Design review of a nanobody against a Micrococcaceae helix-turn-helix protein

The target is a helix-turn-helix domain-containing protein from Micrococcaceae, possibly just one domain of it.

Target sequence: MIVKHIKSDTPPTLPLWPDAAHELGIGRSTAYELVRTNQFPIRVLRLGKKILVSRADLNRYLGIDPDHAA

Starting nanobody (VHH), numbered sequentially along the chain: QVQLVESGGGLVQAGDSLRLACAASGIFFSLAAMGWFRQAPGKEREYIARINPVRGKTYYADSVKGRYTISRDNAKNTAYLQMNSLKPEDTANYYCAASRTAGDLITVEEYDYWGQGTQVTVSS

The predicted pose of the binder on its target:
């Protein structure tokens, strides 16, 4: 049922809300406010109206070891 | 304006313990990485320890590993450095630093904000 090694297909980006915000422990309003005021701690990517965060940058920010990153 | 204010420095004897505090304001503290550096007279500023935001993972320079403990209290916007088994070689000005960005955070250039420092003097 579950395909082995599905984690290797993790997208290189994730949405600011809810995904990145949940991992950062911040609420929706706070996340968008920090981006709007250029205070978000990780570089954001804008794709149209979507705001995305790099998986690699988020992991580095959270202190996840690059060799054992999820 | 971001301010970092260190406190807790002083004169102690070898073998003593001391706890430094770094009170932060003007920054979204829970998302800031916090670090401690020190600088003895005539030497370059030396990385000591850092604590990541969110999950609070800690890292230490080899020179202090096992003797120093960095921690944070997000409710008080404060980082701490517990220093045990102090040696005369630990005598230095101790600086608190903060970064909003990712990185290894072991170099001075990686930190965006700095305190004024607090002097720690360890007599033999």
């Amino acid at each position: 049922m579950i395909v082995k090694h599905i984690k290797s297909d993790t997208p290189p980006t994730l949405p600011l809300w809810p995904d990145a915000a949940h991992e950062l422990g911040i609420g929706r309003s706070t996340a968008y406010e920090l981006v709007r005021t250029n205070q978000f701690p990780i570089r954001v990517l804008r794709l149209g109206k979507k705001i995305l965060v790099s998986r690699a940058d988020l992991n580095r920010y959270l202190g996840i070891d690059p060799d054992h990153a999820a | 304006q971001v301010q970092l204010v260190e406190s807790g420095g002083g004169l102690v004897q070898a073998g003593d313990s001391l706890r430094l505090a770094c009170a932060a304001s003007g920054i979204f503290f829970s998302l800031a990485a916090m670090g401690w550096f020190r600088q003895a007279p005539g030497k370059e500023r030396e990385y000591i320890a850092r604590i990541n935001p969110v999950r609070g993972k800690t890292y230490y320079a080899d020179s202090v590993k096992g003797r120093y403990t960095i921690s944070r209290d997000n409710a008080k916007n404060t980082a701490y450095l517990q220093m045990n088994s102090l040696k005369p070689e630990d005598t230095a000005n101790y600086y608190c630093a903060a970064s909003r960005t990712a990185g290894d955070l072991i170099t001075v250039e990686e930190y965006d904000y700095w305190g004024q420092g607090t002097q720690v003097t360890v007599s033999s």

All structures and binding changes described here are a computational model's predictions, and none has been observed experimentally.

The first candidate makes the changes L31→V/K57→P/D104→N in the binder, and in a word, its predicted binding is worse. In the parent sequence, which for now is the starting nanobody, L31 of CDR1 lies against target L24, I26, P41 and Y61, and its backbone hydrogen-bonds to Y61. K57 in CDR2 only grazes target G63, and D104 in CDR3 has no stable contact. The model cannot place this candidate with confidence. Valine may be too short to reach across that hydrophobic patch, although a proline in CDR2 could also distort the loop.

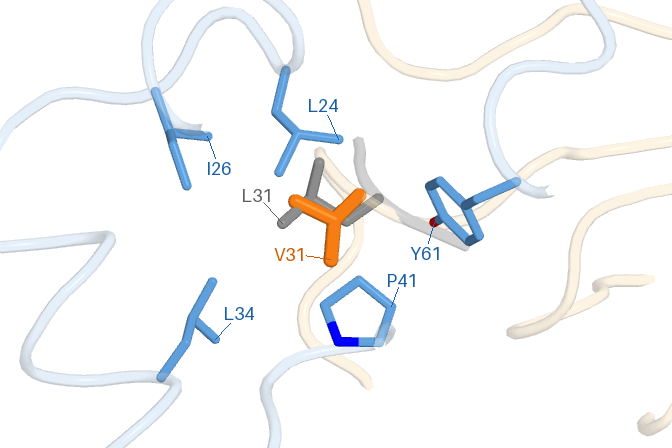
L31→V beside target L24, I26, L34, P41 and Y61, with the old side chain in gray, the new one in orange and the target's residues in blue. Only one of the repeated predictions is pictured each time, with dashes for its possible hydrogen bonds; the discussion ignores those that don't recur across predictions.

The candidate A32→S/P53→A/T101→P gives a loss in predicted affinity. Of these binder residues, P53 in CDR2 has the firmest contact, resting on target Y61, while A32 brushes Y61 and T101 brushes target P41. No reliable pose emerges after the changes. Proline rings sit well against aromatic side chains, so removing P53 is a plausible cost, but its effect cannot be separated from the other two.

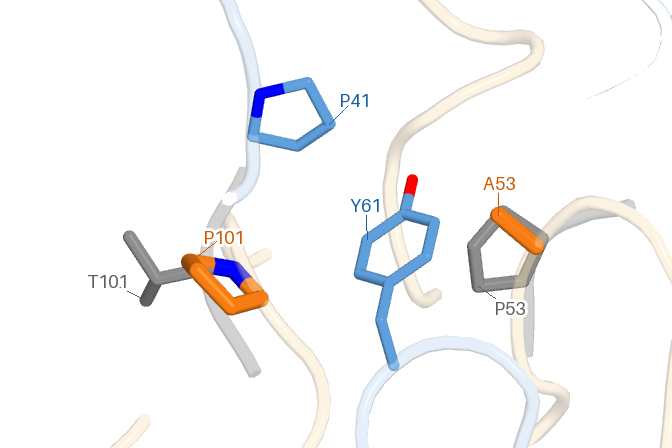
T101→P and P53→A, shown with target P41 and Y61.

With A33→F/R100→M/T101→R, predicted binding improves greatly. Binder A33 in CDR1 has no lasting contact, whereas F33 packs against target Y61. In CDR3, M100 keeps the light contacts that R100 makes with target P41 and Y61 but drops the one with Q39. R101 loses the slight contact with P41, and binder A102 no longer rests on Y61. A new aromatic partner for the tyrosine is the most visible explanation, though the gain belongs to the three changes as a set. This candidate becomes the parent sequence.

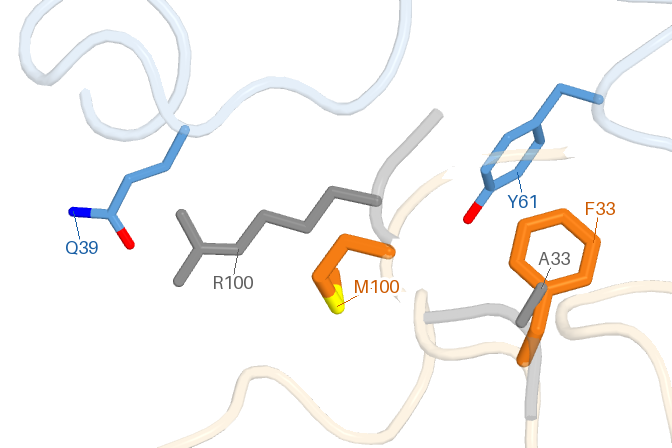
R100→M and A33→F, shown with target Q39 and Y61.

Summed up in a word, the prediction for P53→S is worse. The binder's proline packs against target Y61, and the serine hydrogen-bonds to that residue instead. This single change suggests that the new bond does not repay the loss of nonpolar contact and of proline's restraint on the loop. A serine hydroxyl can bond just as well to water, so a hydrogen bond at the interface is not automatically a gain.

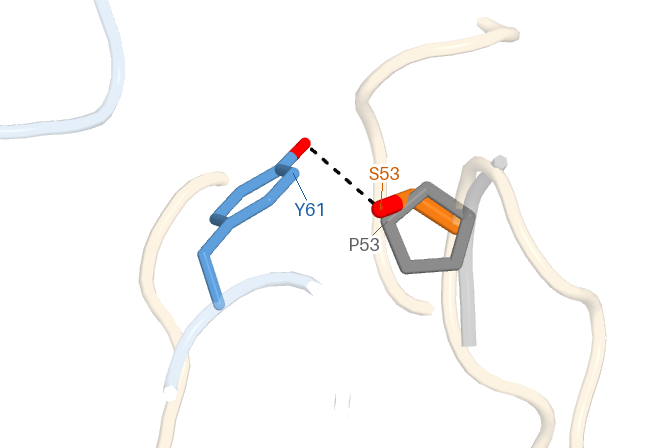
P53→S next to target Y61.

For L31→F/R55→M/M100→F, predicted affinity falls sharply. In the parent sequence, binder L31 contacts target L24, I26 and P41 and keeps its backbone bond to Y61, R55 in CDR2 lies along target I64, and M100 lightly meets P41 and Y61. The candidate has no dependable binding pose. All three new side chains are hydrophobic, so that property alone is not enough. A rigid ring may fit poorly where the leucine sits, though either of the other changes could contribute.

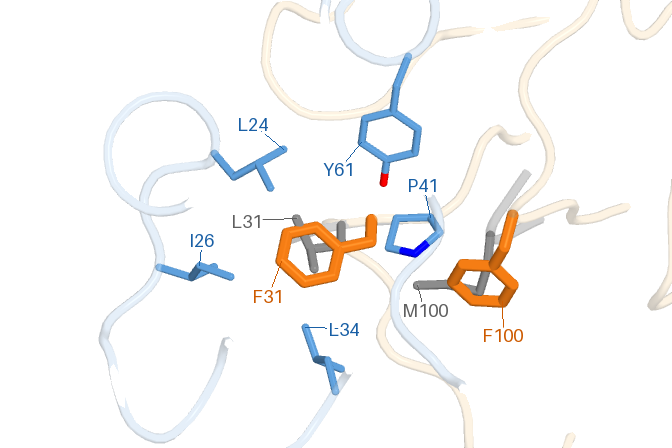
L31→F and M100→F among target L24, I26, L34, P41 and Y61.

With M34→I/R55→L/S99→A, binding is predicted to improve. Binder positions 34 and 99 make no sustained contact with the target before or after. At position 55, the arginine's contact with target I64 gives way to leucine packing against L62, at the end of a target helix. An uncharged, branched side chain seems a better match for this aliphatic surface, but I34 and A99 may also help by supporting the loops from within. All three changes are carried into the parent sequence.

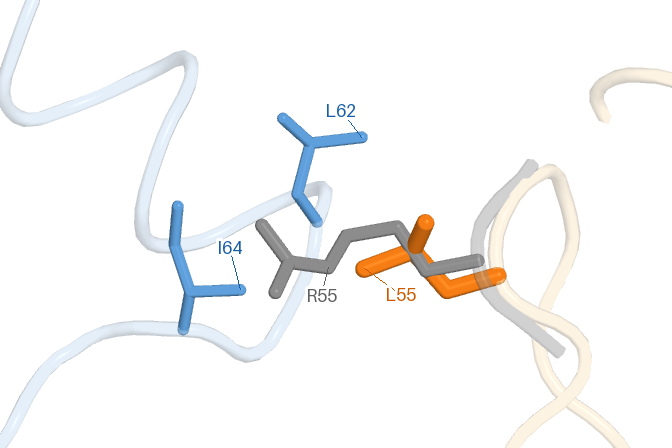
R55→L beside target L62 and I64.

The verdict on F28→N/L31→Y/L55→M is much worse predicted binding. In the parent sequence, binder F28 in CDR1 covers target T30 and L34, L31 sits against I26 and P41 with its backbone bonded to Y61, and L55 meets L62. Altering all three leaves the model without a trustworthy pose. Asparagine and tyrosine bring polar groups to largely nonpolar contacts, and tyrosine adds bulk as well. Either could be responsible, as could the methionine.

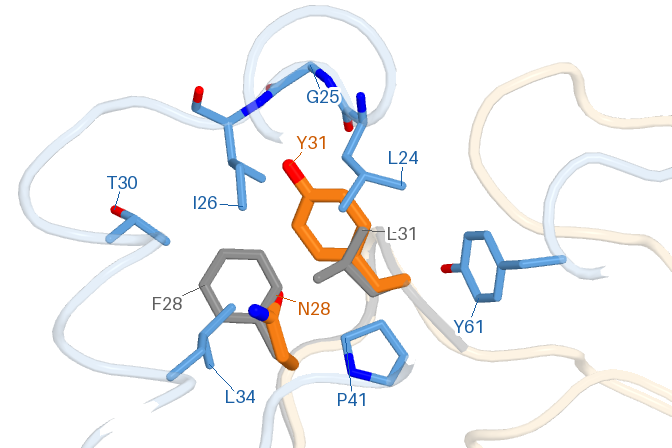
L31→Y and F28→N, with the candidate laid onto the earlier design's pose near target I26, T30, L34, P41 and Y61.

The candidate V54→D shows a large loss in predicted affinity. Binder V54 in CDR2 nestles against target L24 and L62, both in helices, and with aspartate there the model finds no convincing placement. The likely reason is that a carboxylate would have to shed its water to sit between leucines that offer it nothing in return. The nearby target E23 could add charge repulsion.

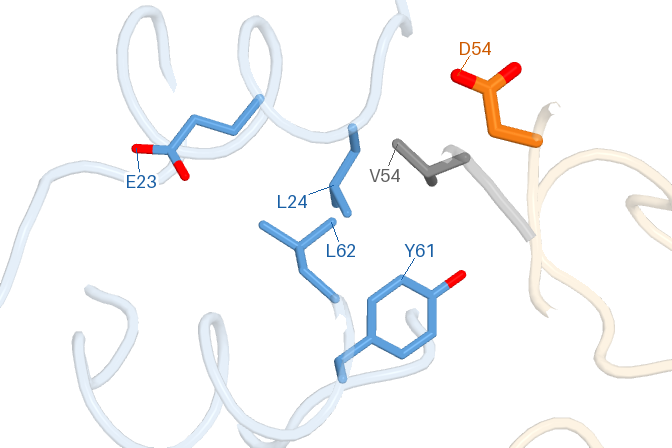
V54→D, with the candidate laid onto the earlier design's pose near target E23, L24, Y61 and L62.

With N52→L, modelled binding strengthens. Binder N52 in CDR2 has no consistent contact, and the leucine reaches target Y61, L62 and G63, though only lightly. Its neighbors gain more: binder L55 now packs against target I64 as well as L62, and binder K57 hydrogen-bonds to the backbone of G63. The leucine appears to help seat CDR2 along the stretch where the target helix turns into a loop. L52 joins the parent sequence.

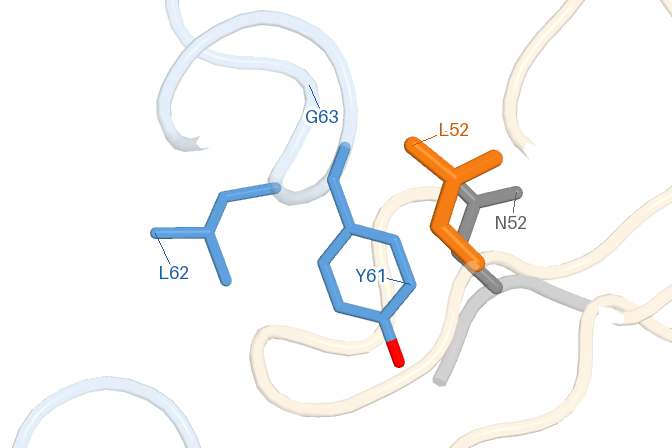
N52→L alongside target Y61, L62 and G63.

In short, L31→M/V54→F/Y59→W is predicted to be far worse. The changes replace the binder leucine that contacts target I26 and P41, the valine that contacts L24 and L62, and a CDR2 tyrosine that skims G63. The resulting complex is too uncertain to give any contacts. Phenylalanine may be too large for the valine's place, and methionine lacks leucine's branched shape, but this candidate isolates neither effect.

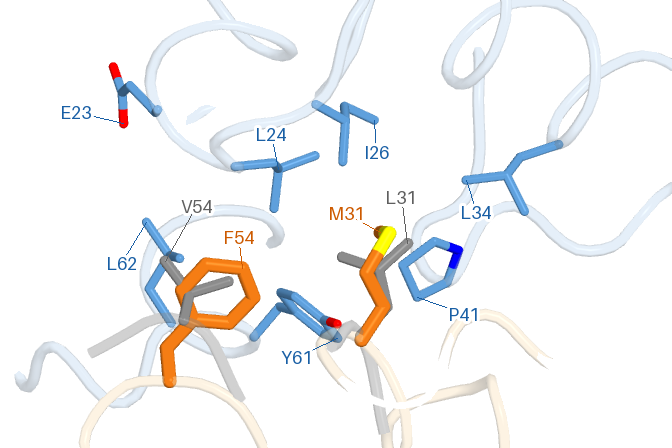
L31→M and V54→F, shown with target L24, I26, P41, Y61 and L62.

The combination L52→F/L55→M/R101→F brings a steep drop in predicted affinity. Binder F52 packs against target L62, G63 and H68, where L52 has only light contacts with Y61, L62 and G63. M55 retains the contacts with L62 and I64, and F101 grazes P41 as R101 does in the current parent sequence. These contacts do not explain the loss, and they show that touching the target more firmly is no guarantee of a better prediction.

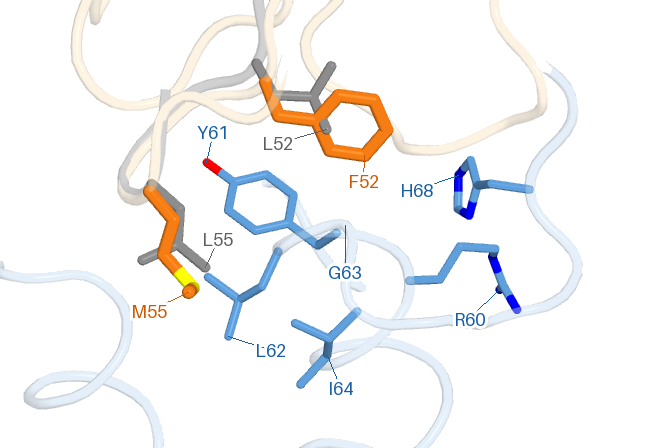
L52→F and L55→M near target Y61, L62, G63, I64 and H68.

With V54→R, binding is expected to weaken greatly. The arginine keeps the binder valine's contacts with target L24 and L62, extends to E23 and G25, and hydrogen-bonds to the backbone of H22 and E23. Meanwhile binder A102 in CDR3 loses the contact it has with target R60 in the parent sequence. Accommodating a long, charged side chain probably costs more than the new bonds return and may shift the whole nanobody. Both a negative and a positive charge fare badly here.

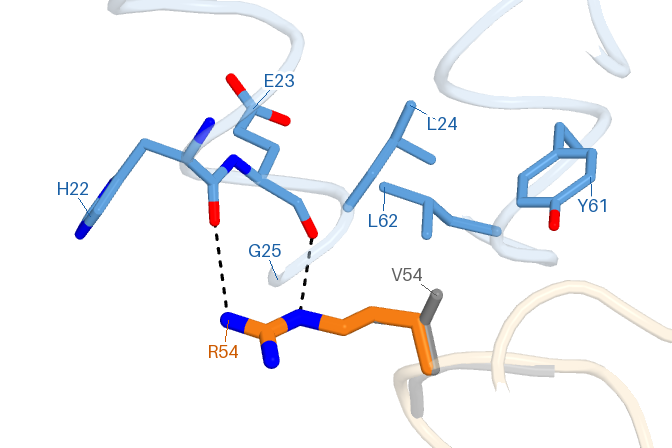
V54→R among target H22, E23, L24, G25 and L62.

My summary of F33→A/L52→N/R101→T, which restores three starting residues, is a far worse prediction. Binder A33 loses the packing against target Y61. N52 still brushes Y61, L62 and G63, and T101 still brushes P41, but the hydrogen bond from binder K57 to the G63 backbone disappears. That bond arrives with L52 and leaves when it is removed, which supports an indirect role for the leucine. The result also fits an important role for F33, without establishing its share.

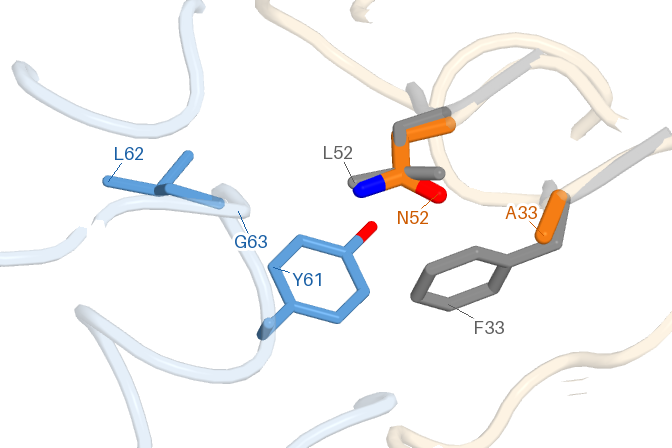
L52→N and F33→A, shown with target Y61, L62 and G63.

The candidate F28→L comes out at about parity in predicted affinity. Binder F28 rests on target L34 in the parent sequence, and the leucine makes only glancing contact with T30 and L34. Since the looser fit has little effect, the aromatic ring seems to add little here over a smaller hydrophobic side chain. With no clear gain, the parent sequence keeps F28.

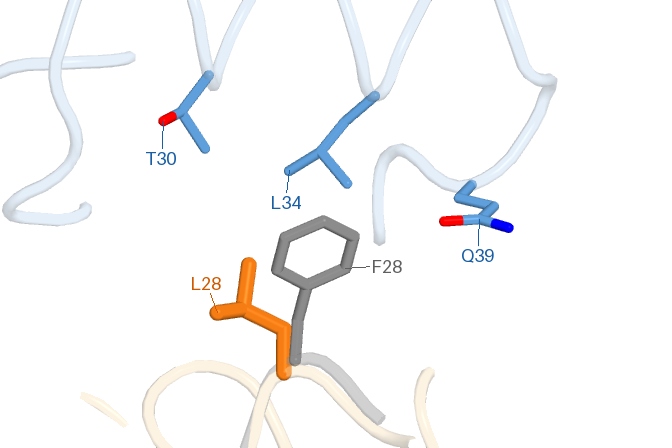
F28→L near target T30, L34 and Q39.

With V54→L, predicted binding weakens drastically. The binder valine's contacts with target L24 and L62 give way to a complex the model cannot settle on. Leucine is also nonpolar and only one carbon larger, so charge cannot be the whole story at this position. Aspartate, arginine, leucine and, in combination, phenylalanine all do badly, which suggests a tight site suited to valine's short shape, branched close to the backbone.

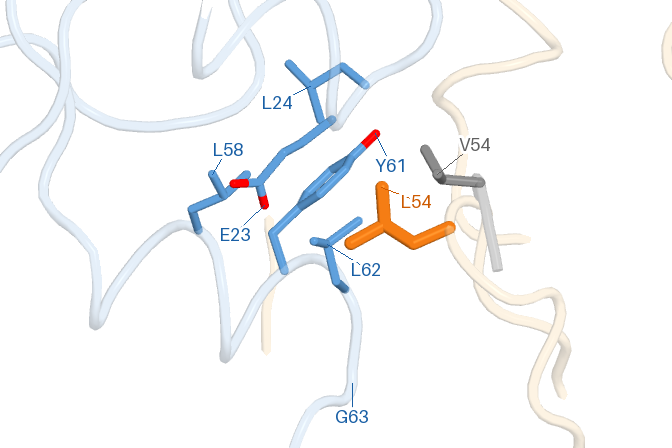
V54→L, with the candidate laid onto the earlier design's pose near target E23, L24, L58, Y61 and L62.

Put briefly, F33→W is much worse in the prediction. The binder's tryptophan packs against target Y61 just as the phenylalanine does. Elsewhere, binder L31 gains contact with target L24 while binder A102 loses target R60. The larger ring may tilt the nanobody, bringing CDR1 closer at the expense of CDR3, although these modest shifts do not fully account for so large a drop.

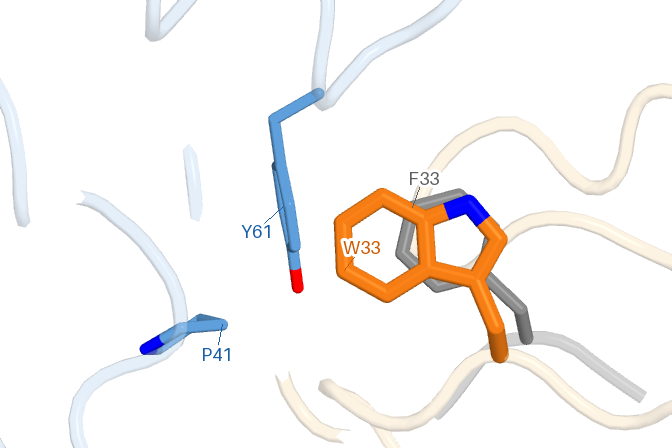
F33→W beside target P41 and Y61.

For F33→L/L55→I/Y59→N, the prediction is a loss of affinity. Binder L33 still packs against target Y61, but I55 keeps only I64 and lets go of L62, and N59 loses the tyrosine's faint contact with G63. New contacts from binder L31 to target L24 and from binder A102 to Y61 evidently do not compensate. Giving up the aromatic pairing at position 33 and the hold on L62 are both plausible causes.

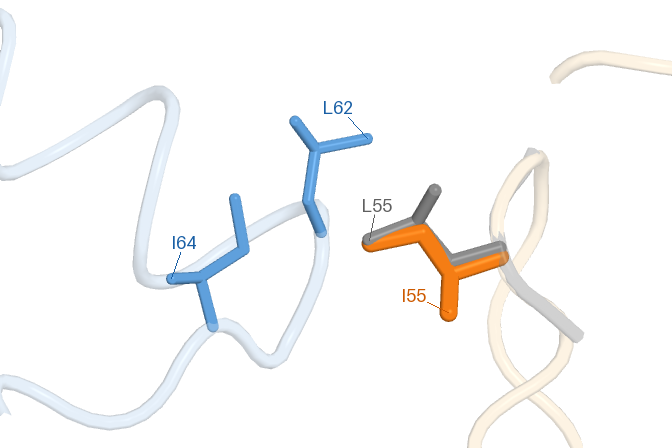
L55→I next to target L62 and I64.

With F28→L/L31→R/L55→S, computed binding is far weaker. The binder residues replaced are the ones resting on target L34, on I26 and P41, and on L62 and I64, and the candidate yields no credible pose. Because F28→L is about neutral alone, suspicion falls on the other two changes. Arginine would put a charge on a hydrophobic patch, and serine would be too small and polar to cover L62 and I64.

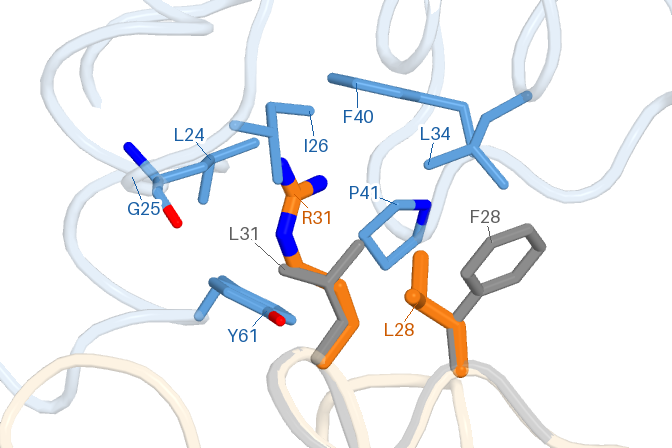
L31→R and F28→L, with the candidate laid onto the earlier design's pose near target L24, I26, L34, P41 and Y61.

The best design overall is the parent sequence reached with N52→L, carrying A33→F/M34→I/N52→L/R55→L/S99→A/R100→M/T101→R. Its predicted binding is far better than that of the starting nanobody, and its interface is modelled with confidence.

Final sequence: QVQLVESGGGLVQAGDSLRLACAASGIFFSLAFIGWFRQAPGKEREYIARILPVLGKTYYADSVKGRYTISRDNAKNTAYLQMNSLKPEDTANYYCAAAMRAGDLITVEEYDYWGQGTQVTVSS

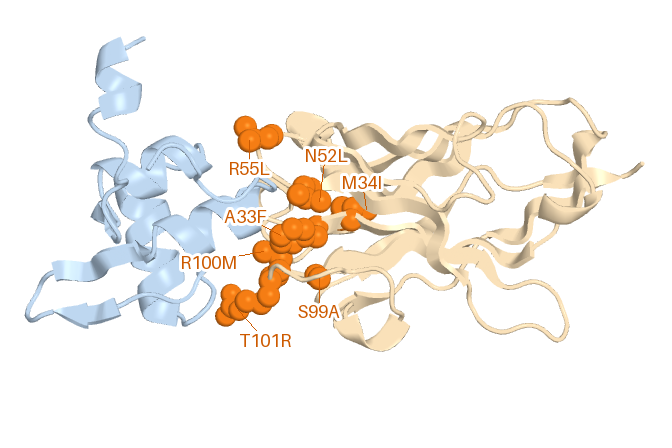
The whole final complex, with the target in pale blue, the binder in pale orange and the side chains that differ from the start as orange spheres.

On this target, the predictions favor closely fitted nonpolar side chains in CDR1 and CDR2, arranged around target Y61 and the neighboring L24, I26, P41, L62 and I64. Binder F33 and P53 both pack against Y61, and phenylalanine is preferred to tryptophan at 33 and proline to serine at 53. Binder L31 covers target I26 and P41 while its backbone bonds to Y61. Every candidate that replaces it fares worse, though always alongside other changes. Binder V54, against target L24 and L62, has the clearest requirement: a compact nonpolar side chain, with even leucine strongly disfavored.

The predictions also favor leucine at binder position 52, which appears to support the bond from K57 to the target G63 backbone, and, on less direct evidence, leucine at 55 across target L62 and I64. Binder position 28, by target L34, accepts phenylalanine or leucine, and CDR3 contributes mainly the contact between binder A102 and target R60. The changes to avoid are a charge at 54, extra bulk at 33 or 54, and trading well-fitted nonpolar contacts for hydrogen bonds.